Mutating a minibinder against a Burkholderia filamentous hemagglutinin domain protein

The target was a filamentous hemagglutinin N-terminal domain-containing protein from Burkholderia.

Target sequence: IQTPNGLPQVNINKPGGSGVSVNTYNQFDVQKAGAILNNSATMVQTQLGGWINGNPNFGPNDVARIIVNQVNGPNPSQIRGALEIAGARAELVLANPSGIYLDGAGFINTSRAALTTGVPFYGADGSLAGYNVNRGLVTVAGAGLNASNLDQVDIISRAVQANAAIYA

Starting minibinder sequence: SKLMVKLMNFLGSAKKKGAGISDEDMEYFADRLEAKGPKSPEEVYKYLADLLREKGFTEIAKEIKPVYEEWIKENQ

Backbone model:
Amino acid sequence: IQTPNGLPQVNINKPGGSGVSVNTYNQFDVQKAGAILNNSATMVQTQLGGWINGNPNFGPNDVARIIVNQVNGPNPSQIRGALEIAGARAELVLANPSGIYLDGAGFINTSRAALTTGVPFYGADGSLAGYNVNRGLVTVAGAGLNASNLDQVDIISRAVQANAAIYA
Amino acid sequence: SKLMVKLMNFLGSAKKKGAGISDEDMEYFADRLEAKGPKSPEEVYKYLADLLREKGFTEIAKEIKPVYEEWIKENQ
């Protein structure tokens, strides 16, 4: 699905009782223009895509505290632009055991970000309990990673290759 | 609805061009449109036009008519 100006937009899944929205993908890439994760029950303005409709998966009281993007496919995630959370500010997780490549990556309306090659695991109540990290590389290259506007950024991987600046 | 979003983005463009629409006005229009719930495209257009006139944005109320008419042609 796309915003009115053609920007990729994801209507994230309804969060569970612990406030965790779990979203699974075969491939998760962000191009230079960026992408939006829609965490709003109502029509809302975004920085990257202007006004967008509320997330149809949400009832009026739904708000994700943590948005988990779990990638199960064989390819690394290519993050070449900003990820914007539309609506309520939230924590963002990108989990891809096949790797994460960051080149001009950034975040809008994000409190904390975890970039991990681990596989998330959850408690019985749906809370995010941790990550099982066995393989995969997180690479920062080119235009780097701008996380300077976040409260915290975690890079959780057995291997990290930093060929460019990380602004935290 | 797609029409609501199209009209709100038109208002956002007008705001950037100096039409005197505040951030508070934009939120007011969005809230009022959401509160009315699902309505026909014609009802959405007329309601927003009335809200704009009520707030003193009479020229912008005229300007949303061709935006609505183009939307209708594209979505027949």

All structures and changes in binding described here were predicted computationally, and none was confirmed by measurement.

The first candidate carried M8L, and its binding to the target was predicted to deteriorate. Met8, in the binder's first helix, lay against target Met43 and Trp51, and leucine kept both partners. The shorter, branched side chain may have fitted them less well than flexible methionine. Met8 was retained.

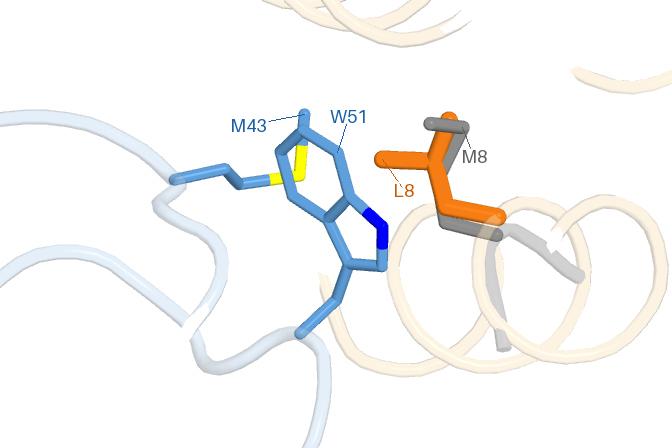
M8L beside target Met43 and Trp51, with the old side chain in gray, the new one in orange and target residues in blue. These views use one predicted model apiece and draw its polar contacts as dashes; the text follows the consensus of the predictions, so the two can differ.

The mutation S13D left predicted affinity about level. Neither serine nor aspartate at this first-helix position made lasting contact with the target, which probably explained why the added charge mattered little. It was not kept.

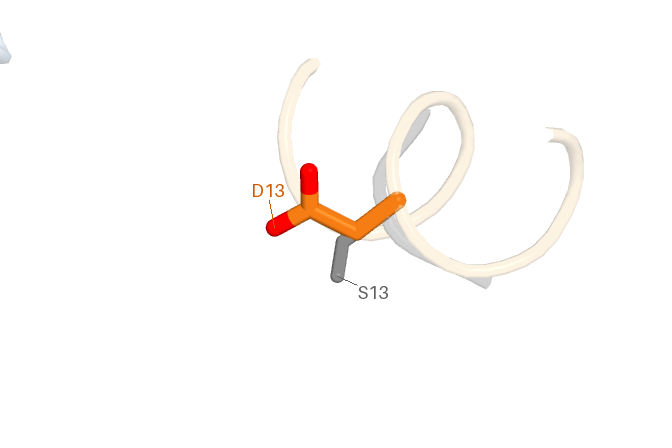
S13D, with no target residue near enough to be drawn.

The N9F candidate's affinity was estimated to be far lower than that of the starting design. Asn9, in the first helix, had rested against target Trp51 and hydrogen-bonded to its backbone. With phenylalanine, the binder could not be placed reliably on the target. The ring cannot make that hydrogen bond and may also have been too bulky, so Asn9 stayed.

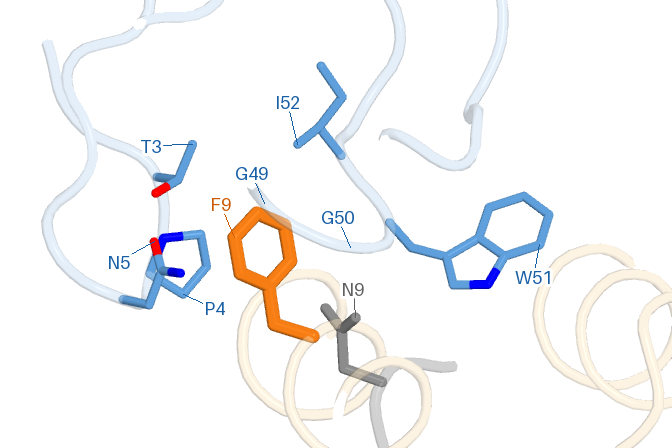
N9F with nearby target residues, including Pro4, Gly50, Trp51 and Ile52.

Introducing M26L brought an improvement in predicted binding. Met26, in the binder's second helix, had pressed against target Trp51, whereas leucine only grazed it. The contacts did not explain the gain, although leucine may have sat better within the binder itself. This candidate became the best design so far.

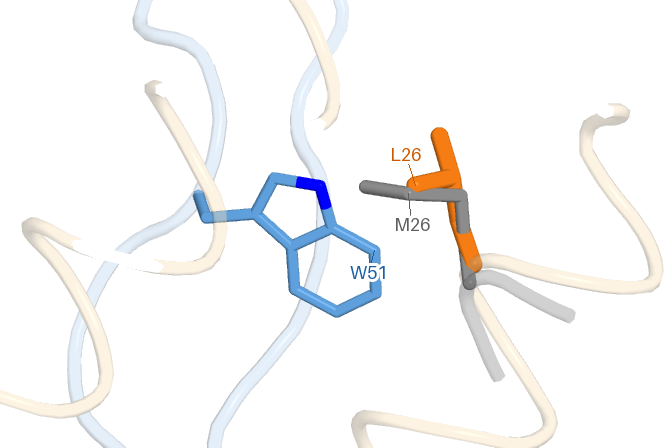
M26L beside target Trp51.

The computed effect of K2E with E34I, judged against the best design so far, was an improvement. Binder position 2 only brushed target Asn53 before and after. In the second helix, Glu34 had contacted target Thr42 and Met43 and hydrogen-bonded to the Met43 backbone, while Ile34 kept just the Thr42 contact. Removing a charge from the interface may have helped, but neither mutation was tested alone. Both were carried forward.

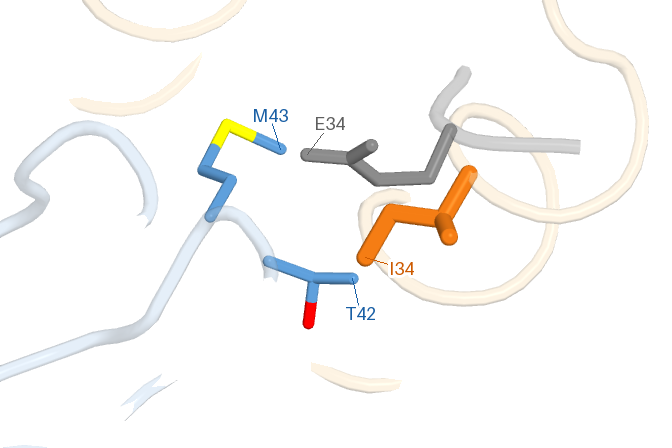
E34I beside target Thr42 and Met43.

For the candidate with M4Q and L26A, binding was expected to deteriorate sharply. Gln4, in the first helix, still lay against target Met43, and binder Ala26 retained leucine's faint contact with target Trp51 but not that with Gln45. Both mutations removed hydrophobic surface, which could have loosened the interface or the binder's own core. Neither was kept.

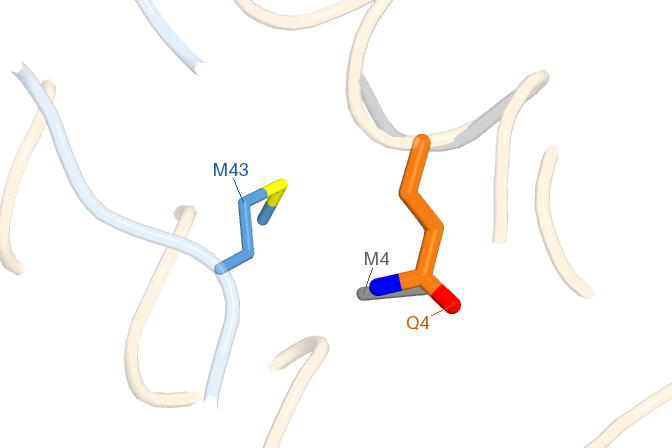
M4Q beside target Met43.

Pairing E27Y with I34D gave about the same predicted affinity as the best design so far. Glu27, in the second helix, had only skimmed target Gln45 and Trp51; tyrosine settled against both and against Val44, and hydrogen-bonded to the Gln45 backbone. Binder Asp34 regained the contact and backbone hydrogen bond with target Met43. Elsewhere, binder Leu26 came to rest on target Trp51, and binder Val5 lost target Met43. The richer contacts brought no net benefit, and the pair was set aside.

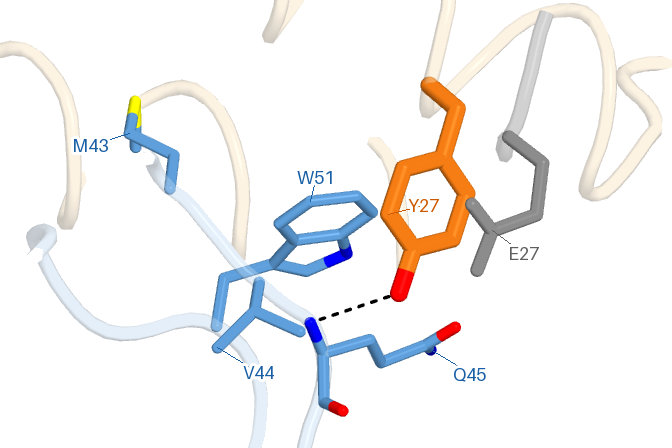
E27Y with target Met43, Val44, Gln45 and Trp51.

With L26F, affinity was estimated to be far lower than that of the best design so far. Phenylalanine leaned on target Gln45 and Trp51, which leucine had hardly reached. As with methionine, closer contact from this position was no advantage, and the rigid ring may have crowded its neighbours. Leu26 stayed.

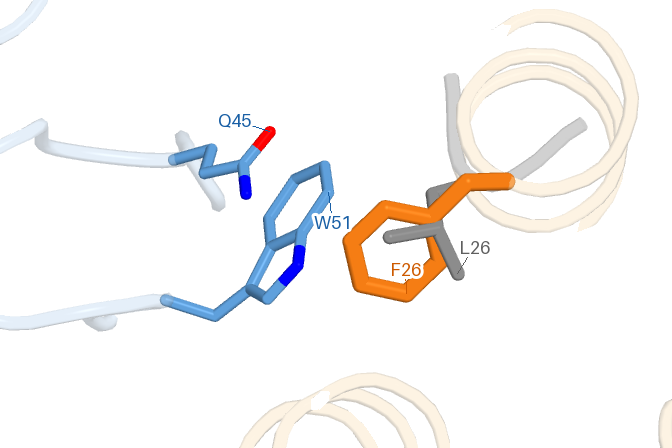
L26F beside target Gln45 and Trp51.

Introducing M8I and L26W together produced a steep decline in predicted binding. Binder Met8 had rested on target Met43 and Trp51, with binder Leu26 at the edge of Trp51, but the new candidate had no dependable bound arrangement. A branched residue at position 8 and a large ring at 26 each echoed an earlier loss, so either could have been responsible. Both were dropped.

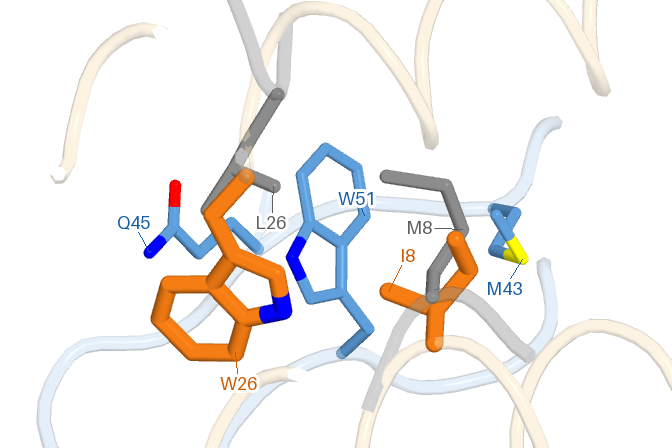
M8I and L26W with target Met43, Gln45 and Trp51.

The modelled effect of M8F with I34Y was a large reduction in binding. Binder Phe8 still met target Met43 and Trp51, and binder Tyr34 still met target Thr42, so the contacts alone did not account for it. One or both rings may have been too large for the space. The pair was not kept.

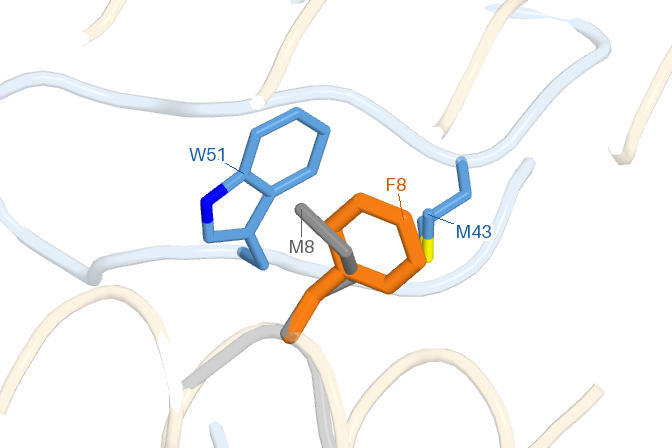
M8F beside target Met43 and Trp51.

For the V5I and E27K candidate, binding was predicted to weaken. Val5, in the first helix, had sat against target Met43, Ile52 and Asn53, and isoleucine added Trp51. Binder Ile34 also gained target Met43, while binder Lys27 lost a faint contact with target Gln45. Extra bulk at position 5 or the charge reversal at 27 may have outweighed the new contacts. Neither mutation was carried forward.

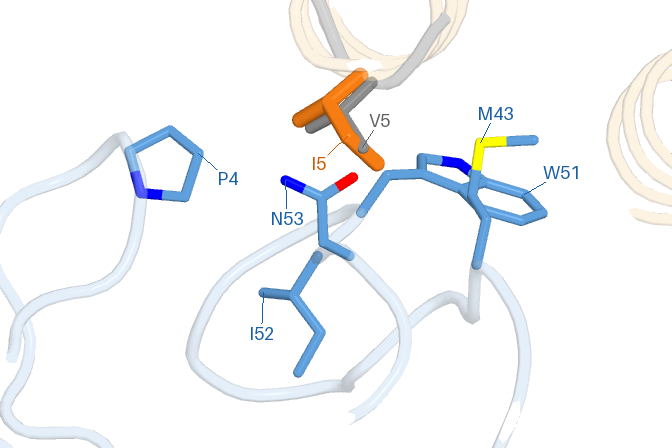
V5I with target Pro4, Met43, Trp51, Ile52 and Asn53.

Combining D23Q with I34L left predicted affinity roughly unchanged. In the second helix, Asp23 had scarcely reached target Gln45, and the longer glutamine hydrogen-bonded to it. Binder Leu34 lay against target Thr42 as isoleucine had. The mutations may each have been neutral or may have offset one another, and the best design so far stood.

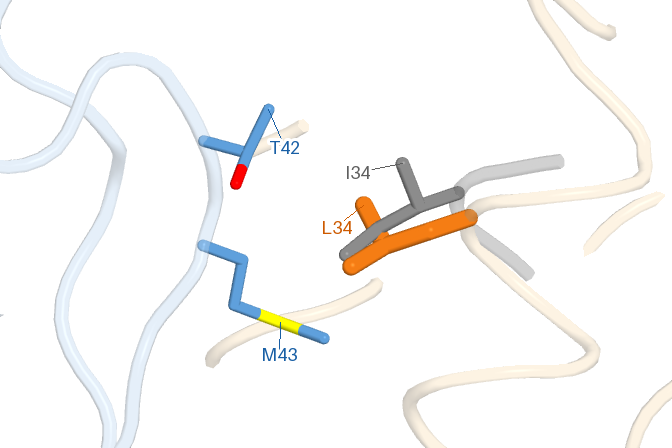
I34L beside target Thr42 and Met43.

The affinity of the candidate with E2D and I34F was estimated to be much lower than that of the best design so far. Binder Asp2 gained a hydrogen bond to target Asn53, and binder Phe34 kept the contact with target Thr42. Together with the Tyr34 candidate, this suggested that rings fitted poorly at position 34, though neither was tested alone. Both mutations were discarded.

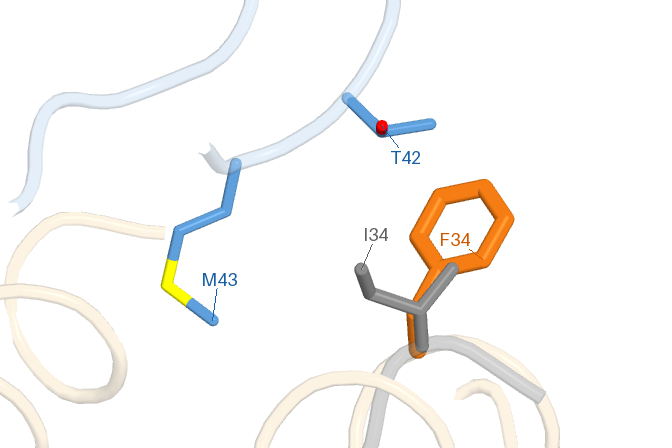
I34F beside target Thr42 and Met43.

Introducing V5M with L26V led to a large decline in computed binding. Binder Val5 had nestled among target Met43, Ile52 and Asn53, and binder Leu26 had grazed target Gln45 and Trp51, but the new complex was too uncertain for contacts to be assigned. Methionine may have been too long at position 5, and valine generally favors helices less than leucine does. Neither was kept.

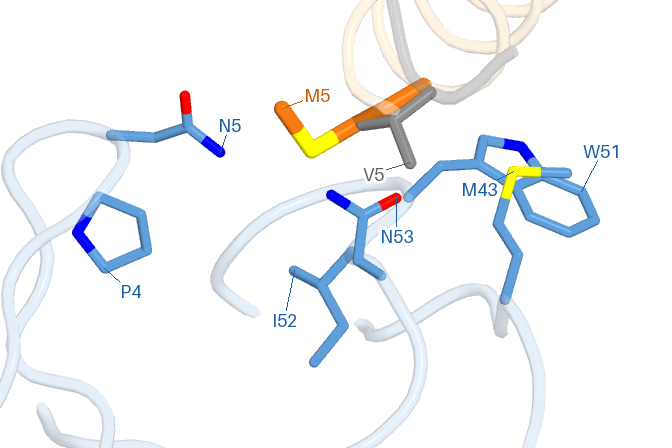
V5M with nearby target residues, including Met43, Trp51, Ile52 and Asn53.

Judged against the best design so far, the predicted effect of E27Y with I34S was a reduction in binding. Binder Tyr27 made the same contacts as before, with the same shifts at Leu26 and Val5, but Ser34 lost target Thr42 and only brushed target Met43. This candidate differed from the earlier Tyr27 one only at position 34, which suggested that aspartate's fuller contact and hydrogen bond were worth more there than anything serine offered. The pair was dropped.

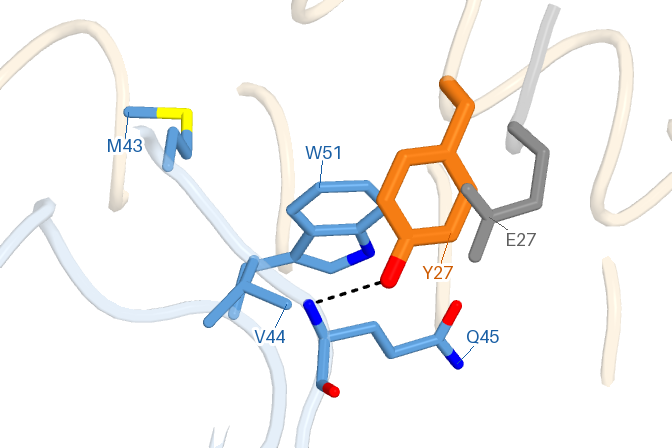
E27Y beside target Met43, Val44, Gln45 and Trp51.

For the candidate with G12T and D23Q, binding was predicted to improve. Gly12, in the first helix, had made no lasting target contact, whereas threonine hydrogen-bonded to target Trp51. Binder Gln23 again hydrogen-bonded to target Gln45. Because D23Q had brought no gain alongside I34L, Thr12 was a plausible contributor, but its share was not isolated. Both were carried forward.

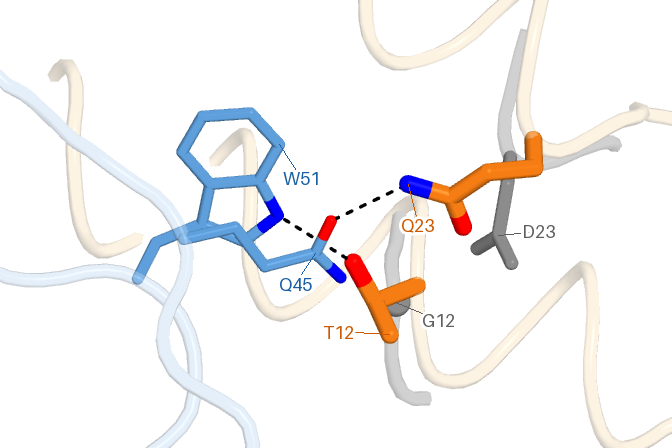
G12T and D23Q with target Gln45 and Trp51.

Adding Q23Y and A30R gave a large loss of predicted affinity. Binder Tyr23 gave up the hydrogen bond to target Gln45. Ala30, in the second helix, had sat against target Trp51; arginine kept that contact, reached target Met43 and hydrogen-bonded to its backbone. The lost Gln45 bond, or a long charged side chain in a space suited to alanine, may have been the cause. Neither mutation was kept.

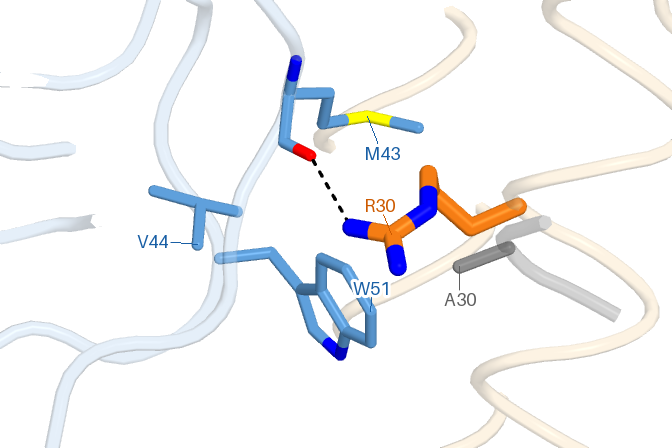
A30R with target Met43, Val44 and Trp51.

With F10H and E63A, affinity was estimated to be close to that of the best design so far. These positions, in the binder's first and fourth helices, had no persistent contact with the target before or after, consistent with the neutral result. They were left as they had been.

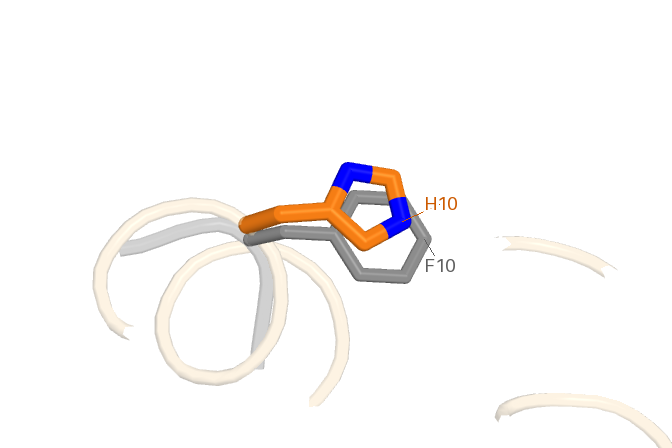
F10H, with no target residue near enough to be drawn.

The best design overall carried K2E, G12T, D23Q, M26L and E34I. It was predicted to bind far better than the starting design, and its interface was modelled with confidence.

Final sequence: SELMVKLMNFLTSAKKKGAGISQEDLEYFADRLIAKGPKSPEEVYKYLADLLREKGFTEIAKEIKPVYEEWIKENQ

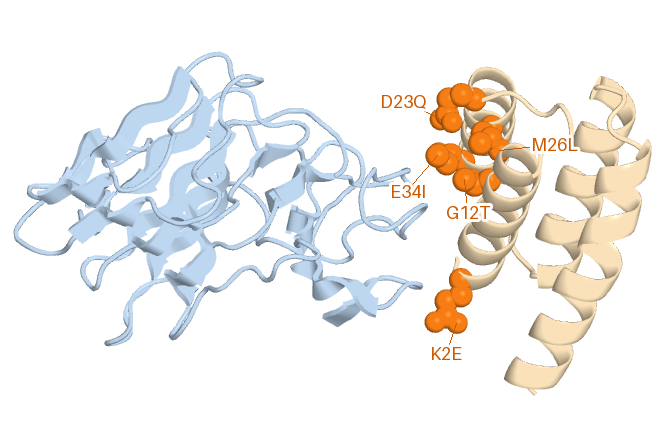
The whole final complex, with the target in pale blue, the binder in pale orange and side chains that differ from the start as orange spheres.

The predictions favored a binder whose first two helices fitted closely around the target's loop residues Met43 and Trp51. Binder Met4, Val5, Met8 and a small Ala30 supplied the hydrophobic contact, with methionine preferred to leucine at position 8. Hydrogen bonds ran from binder Asn9 and Thr12 to target Trp51, from binder Gln23 to target Gln45, and from the binder's Ser1 backbone to target Asn53. Leucine fared best at binder position 26 despite little target contact. At position 34, isoleucine covered target Thr42 and Met43 in the final model, and leucine and aspartate appeared tolerable in the pairs tested.

The predictions disfavored phenylalanine at binder positions 9 and 26. On the weaker evidence of paired mutations, they also argued against rings at 8, 23 and 34, larger residues at 5 and 30, glutamine at 4, smaller residues at 26 and serine at 34. Extra contacts often brought no predicted gain, and the designs that fared best combined modestly sized hydrophobic side chains with well-placed, uncharged hydrogen-bonding ones.